Biochemist: The target is a STAS domain-containing protein from Amycolatopsis: MTAGIVAITVPNSGSELPELADWLRGEDQLRGRVQLFDAVVVGVSSTSADVFCRSLFAWLTRCRETRVSLKVKRSGAAEELELDFGAASDADQVLVAVQGFLDQS

The starting design is an 85-residue minibinder: SAEVMRALLYLEYLYMIEVKEPSQEIDFLQLRLANMLDDGDSLDDILKVFKRLRKEINGDDNVPQKVRQAAQDFVTFIEAQIAAN

Structure prediction before any mutation:
Amino acid sequence: MTAGIVAITVPNSGSELPELADWLRGEDQLRGRVQLFDAVVVGVSSTSADVFCRSLFAWLTRCRETRVSLKVKRSGAAEELELDFGAASDADQVLVAVQGFLDQS
Amino acid sequence: SAEVMRALLYLEYLYMIEVKEPSQEIDFLQLRLANMLDDGDSLDDILKVFKRLRKEINGDDNVPQKVRQAAQDFVTFIEAQIAAN
């Protein structure tokens, strides 16, 4: 069940997006729901948001100085959540924000 | 199928970035289609619901041509998938 979508961009460069897409596809709960367009787009639910956030932070830790911009759209809602963060950011805080936003439906 | 989910995610992405005043009916139909794909519903059933989604998109003045074209491309794509079976 898909509760929303996340669009991921990397400011200053799109060259890292193919690697990110392949990384996220390695997660069983995300497989089939990760696509590369001019952003990495992931279909998420409240149950897969944890896996998504953990995997994304694992990727960020490996890339050191990469920052990402997330745009999250919940199905059935006009509001969007926008976040910008990197490996030094608080992973639990990002997870709570994304998960809380998706659970509002 | 993986290609149908990819096409739906593309349409959802375009709708998200191109439309400032989203329609509840369009968002509902996109969610219904995602659930139908997850549940393994037939392509014929998915096509019926997607044609309703296309009709809603075409009737909404807030939806730019880029999104309208993507919806038509998706119908064409599903029809080709069905014909290939």

How does it sit?

Structural biologist: Its first helix lays Arg6, Leu9, Tyr10, Glu12, Tyr13 and Met16 across the target's strands and adjoining loops. From helix 2, Asp27 and Asp38 form salt bridges with target Lys73 and Arg33, respectively. All structures and binding outcomes here are predictions, with no measurements behind them.

Biochemist: How do you rate the binder substitution M16E?

Structural biologist: Very harmful, by prediction. Binder Met16 rests against target Ile5 and Lys73, whereas the mutant has no reliable placement. Glutamate probably puts charge where the target offers hydrocarbon, including the lysine's long stem.

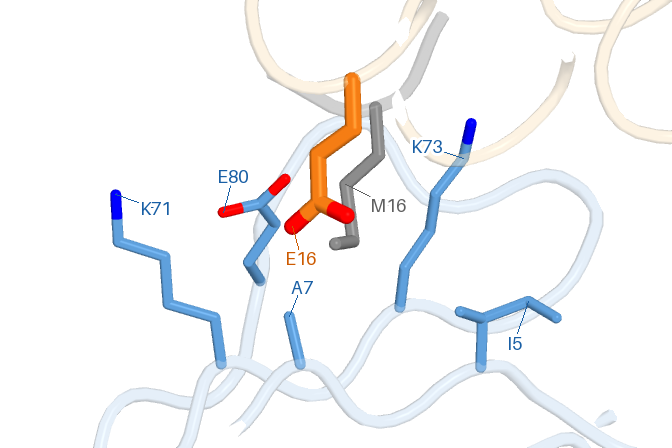
M16E near target Ile5 and Lys73, with the old side chain gray, the new one orange and target residues blue. Only one of the repeated predictions is pictured each time, with dashes for its possible hydrogen bonds; only those that persist from model to model count as bonds in the text.

Biochemist: Is T76E a gain, a loss or neutral?

Structural biologist: Neutral in the model, so it is not kept. Binder position 76 lies in helix 4, where neither threonine nor glutamate steadily touches the target.

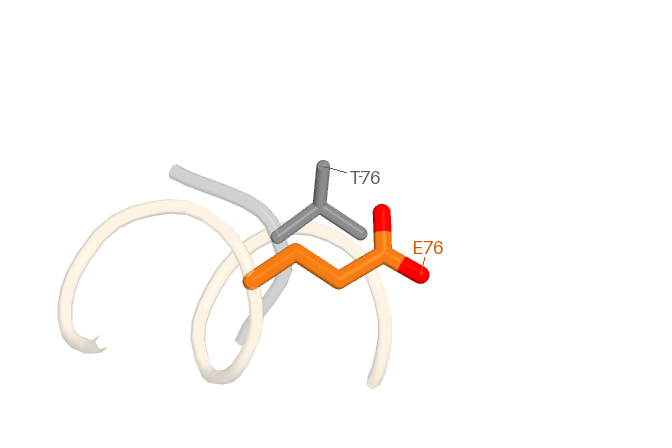
T76E, with no target residue close enough to draw.

Biochemist: Would you classify D61P/F77A as enhancing, neutral or detrimental?

Structural biologist: Enhancing, as computed, and it becomes the incumbent, the best design so far. Binder position 61 is in a loop and 77 in helix 4. Neither engages the target before or after, so contacts don't explain the gain, and neither substitution can take the credit alone.

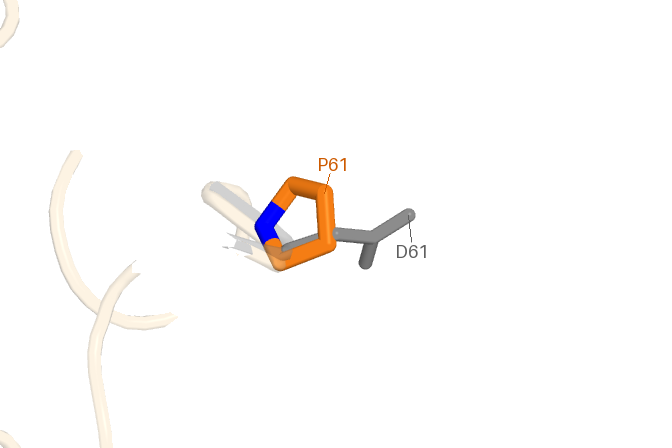
D61P, with no target residue within drawing range.

Biochemist: Does L31Y lose or gain affinity against the incumbent?

Structural biologist: Predicted affinity stays about level, and leucine remains. Both side chains reach from binder helix 2 to target Ser75, so the ring finds no new partner.

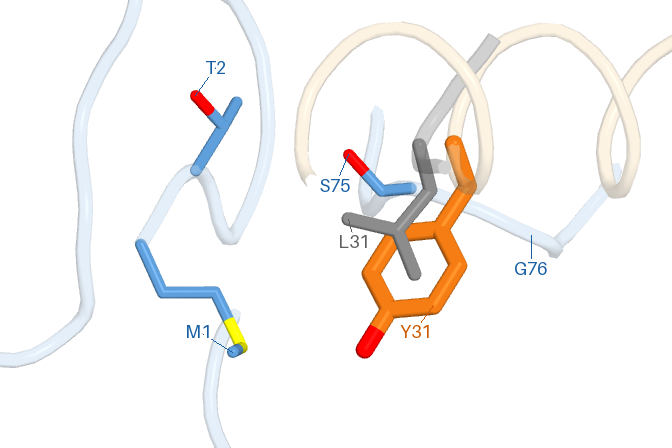
L31Y beside target Thr2, Ser75 and Gly76.

Biochemist: Does the Y13K mutant bind less or more avidly?

Structural biologist: Far less avidly, the model predicts. Binder Tyr13 nestles among target Ala7, Phe37, Asp38, Ala39 and Val41, and hydrogen-bonds to that aspartate. With lysine, no convincing complex forms. A flexible, charged chain seems a poor match for this largely nonpolar patch, despite the nearby acid.

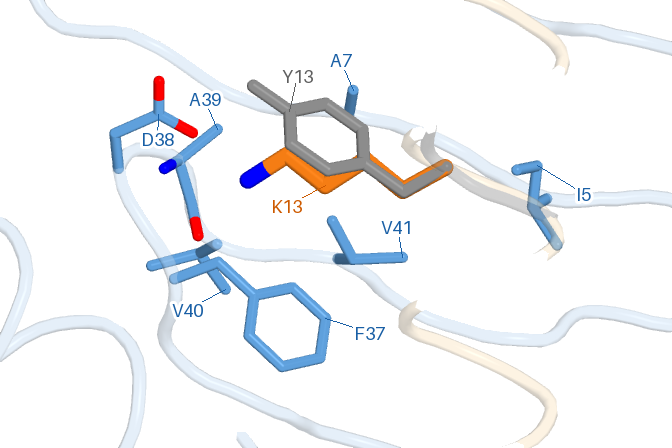
Y13K laid onto the earlier design's pose, near target Phe37, Asp38 and Val41.

Biochemist: What is your rating of R6S?

Structural biologist: Harmful, the prediction says. Binder Arg6 hydrogen-bonds to target Gln35 and lies against both it and Phe37. Serine keeps the glutamine contacts but loses the ring, presumably for lack of reach. Binder Leu9 also loses target Gln35, and a new contact between binder Met16 and target Lys71 does not compensate.

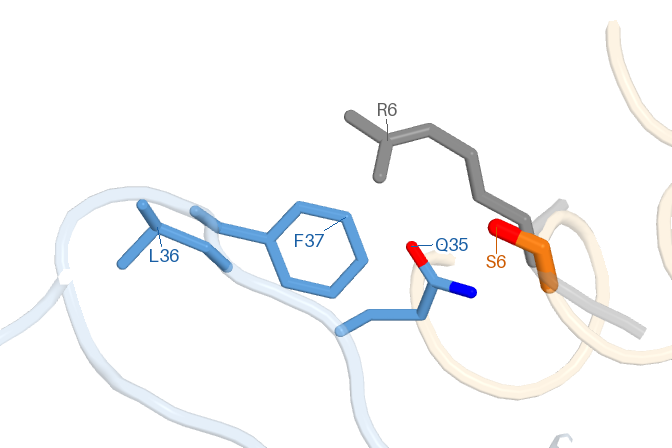
R6S with target Gln35, Leu36 and Phe37.

Biochemist: Gain, loss or neutral for M16N?

Structural biologist: A large predicted loss. Methionine's packing against target Ile5 and Lys73 gives way to an uncertain pose. Asparagine is uncharged, so the trouble at this position appears to extend beyond charge to the loss of nonpolar surface.

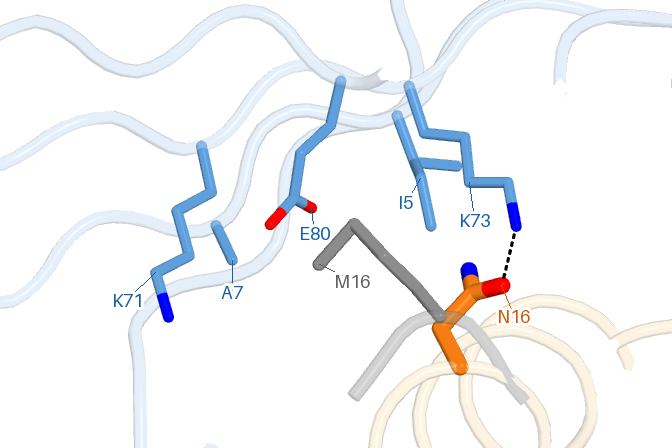
M16N near target Ile5, Lys71 and Lys73.

Biochemist: How would you classify Y13V?

Structural biologist: Strongly detrimental to modelled affinity. Tyrosine spans the patch from target Ala7 to Phe37, but the valine mutant cannot be placed with any certainty. Valine is probably too short to fill that space, and its side chain cannot hydrogen-bond to target Asp38.

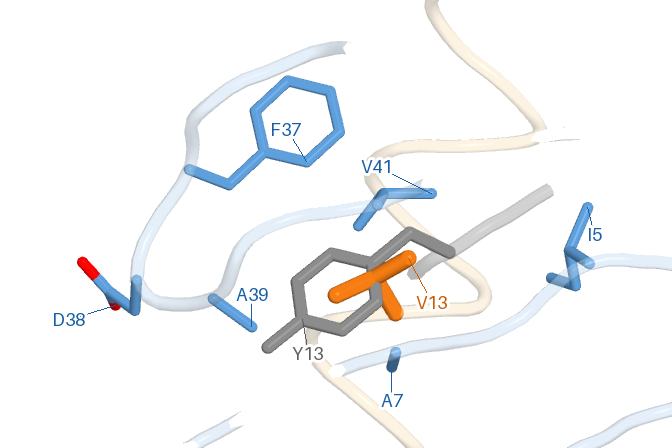
Y13V near target Ala7, Phe37, Asp38 and Val41.

Biochemist: Does M16W lose or gain affinity?

Structural biologist: Neither, by prediction, so methionine stays. Tryptophan keeps target Ile5 and Lys73, adds Ala7, Lys71, Val72 and Glu80, and hydrogen-bonds to that glutamate. However, binder Leu9 trades target Arg33 for Val41, binder Glu12 loses target Ile5, and binder Tyr13 loses target Ala39. A large hydrophobic group fits, but the shifts around it may cancel its benefit.

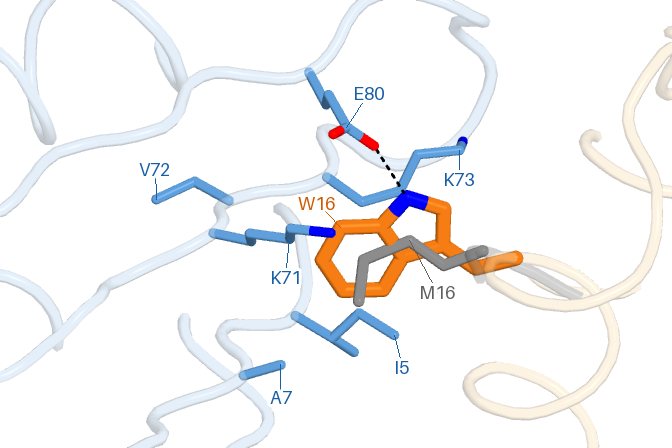
M16W among target Ile5, Lys71, Lys73 and Glu80.

Biochemist: Does the L31A mutant bind less or more avidly?

Structural biologist: More avidly, as computed, and it becomes the incumbent. Alanine still meets target Ser75, and binder Met16 picks up target Lys71. Since tyrosine merely matches leucine here, bulk seems unnecessary, and a small side chain may let the binder settle better.

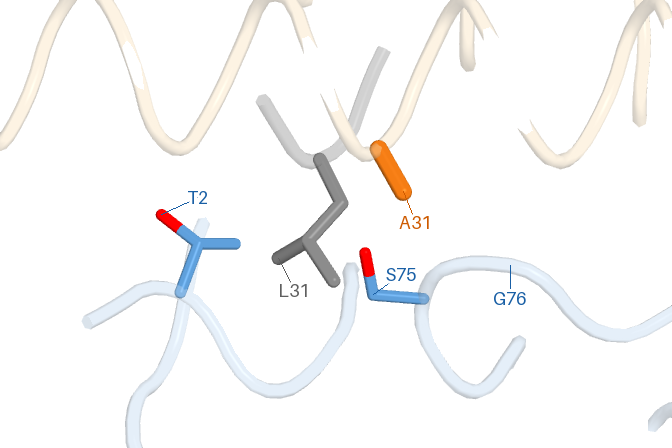
L31A beside target Thr2, Ser75 and Gly76.

Biochemist: How does D27Y rate?

Structural biologist: It is expected to be very harmful. Binder Asp27 pairs with target Lys73 and touches Gly76 and Ala77 in the adjoining loop. Tyrosine lies against all of these and target Ala78, but forms no salt bridge. The charge pair appears to be worth more than the added packing.

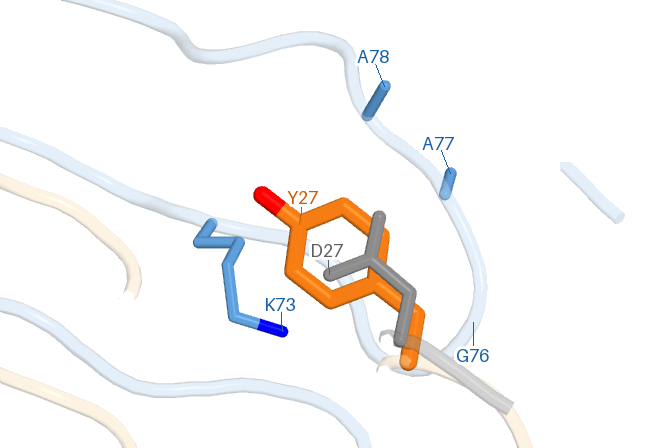
D27Y with target Lys73, Gly76, Ala77 and Ala78.

Biochemist: Which label fits Y13L: gain, loss or neutral?

Structural biologist: A severe loss, as modelled. Tyrosine's contacts around target Phe37 and Val41 are gone, and no dependable arrangement emerges. Leucine is hydrophobic but has neither the ring nor the hydroxyl for target Asp38, suggesting that greasiness alone is insufficient.

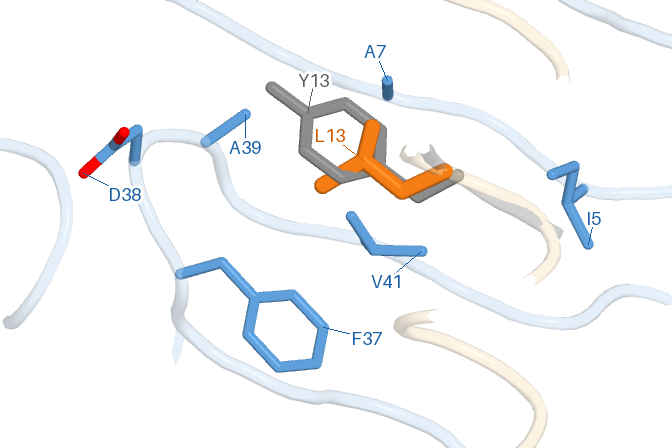
Y13L near target Phe37, Asp38, Ala39 and Val41.

Biochemist: Is F50A enhancing, neutral or detrimental?

Structural biologist: Enhancing in the prediction, and it is carried forward. Binder position 50, in helix 3, makes no lasting target contact as either phenylalanine or alanine. The contacts leave this result unexplained.

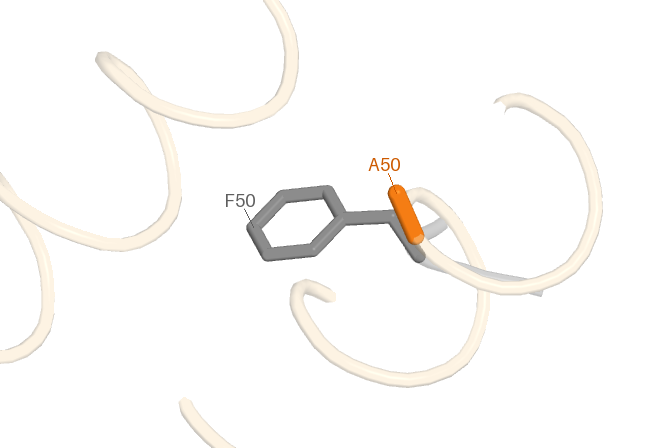
F50A, with no target residue near enough to show.

Biochemist: Does E12R lose or gain affinity against that incumbent?

Structural biologist: It loses predicted affinity. Arginine rests on target Ile5 as glutamate does, but binder helix 2 loses contacts: its Ala31 leaves target Ser75, its Ala34 leaves target Thr2, and its Asp38 no longer hydrogen-bonds to that threonine's backbone. The longer, oppositely charged side chain may disturb how the neighbouring helix sits.

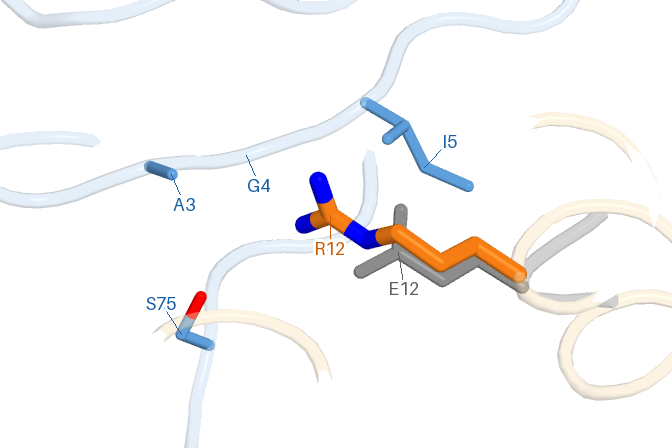
E12R near target Ala3, Gly4, Ile5 and Ser75.

Biochemist: Is binding less or more avid with D27M/A34S?

Structural biologist: Less avid, according to the model. In binder helix 2, Met27 lies along target Gly76, Ala77 and Ala78 but gives up the salt bridge to Lys73, while Ser34 replaces alanine's packing against target Thr2 with a hydrogen bond. The missing charge pair is a plausible cause, as with D27Y, though the two substitutions cannot be separated here.

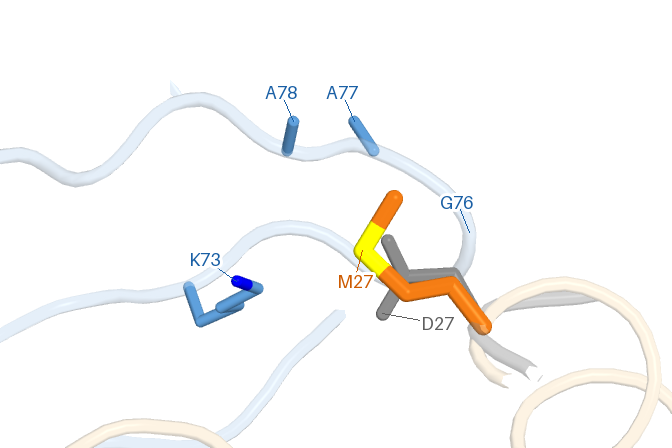
D27M with target Lys73, Gly76, Ala77 and Ala78.

Biochemist: How do you rate Y13M?

Structural biologist: Very harmful to computed binding. Without tyrosine's packing and its hydrogen bond to target Asp38, the mutant has no trustworthy pose. Even a long, adaptable hydrophobic chain fares badly, which points to the ring, the hydroxyl or both.

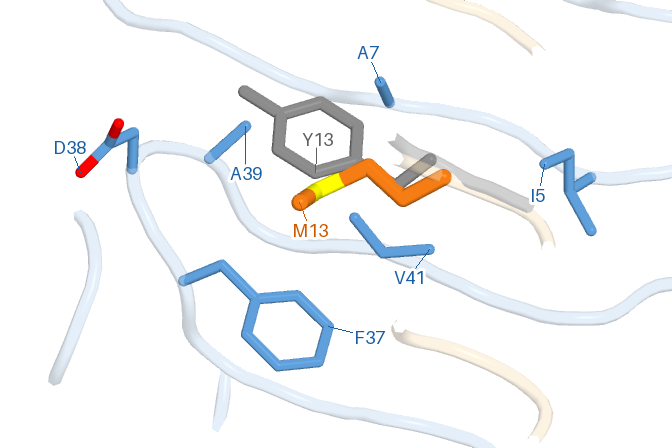
Y13M near target Ala7, Phe37, Asp38 and Val41.

Biochemist: Which design is best overall?

Structural biologist: The one carrying L31A/F50A/D61P/F77A, which has a confidently modelled interface and is predicted to be far better than the start: SAEVMRALLYLEYLYMIEVKEPSQEIDFLQARLANMLDDGDSLDDILKVAKRLRKEINGDPNVPQKVRQAAQDFVTAIEAQIAAN

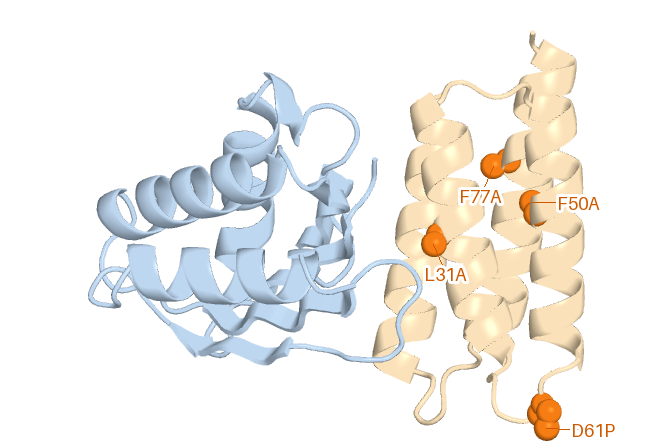
The whole final complex, with the target pale blue, the binder pale orange and the side chains that differ from the start as orange spheres.

Biochemist: What does this target want from a binder?

Structural biologist: The predictions favor tyrosine at binder position 13, covering the patch around target Phe37 and Val41 and bonding to target Asp38. Binder position 16 suits a large hydrophobic side chain, methionine or tryptophan, against target Ile5 and Lys73, and position 27 suits aspartate, paired with that lysine. Around these, the binder fares better with Arg6 than serine, Glu12 than arginine, and Ala31 than leucine. Away from the interface, its Ala50 and the Pro61/Ala77 pair help for reasons the contacts don't show. The predictions argue against aliphatic or charged replacements at 13, small polar or acidic ones at 16, and trading the salt bridge at 27 for more packing.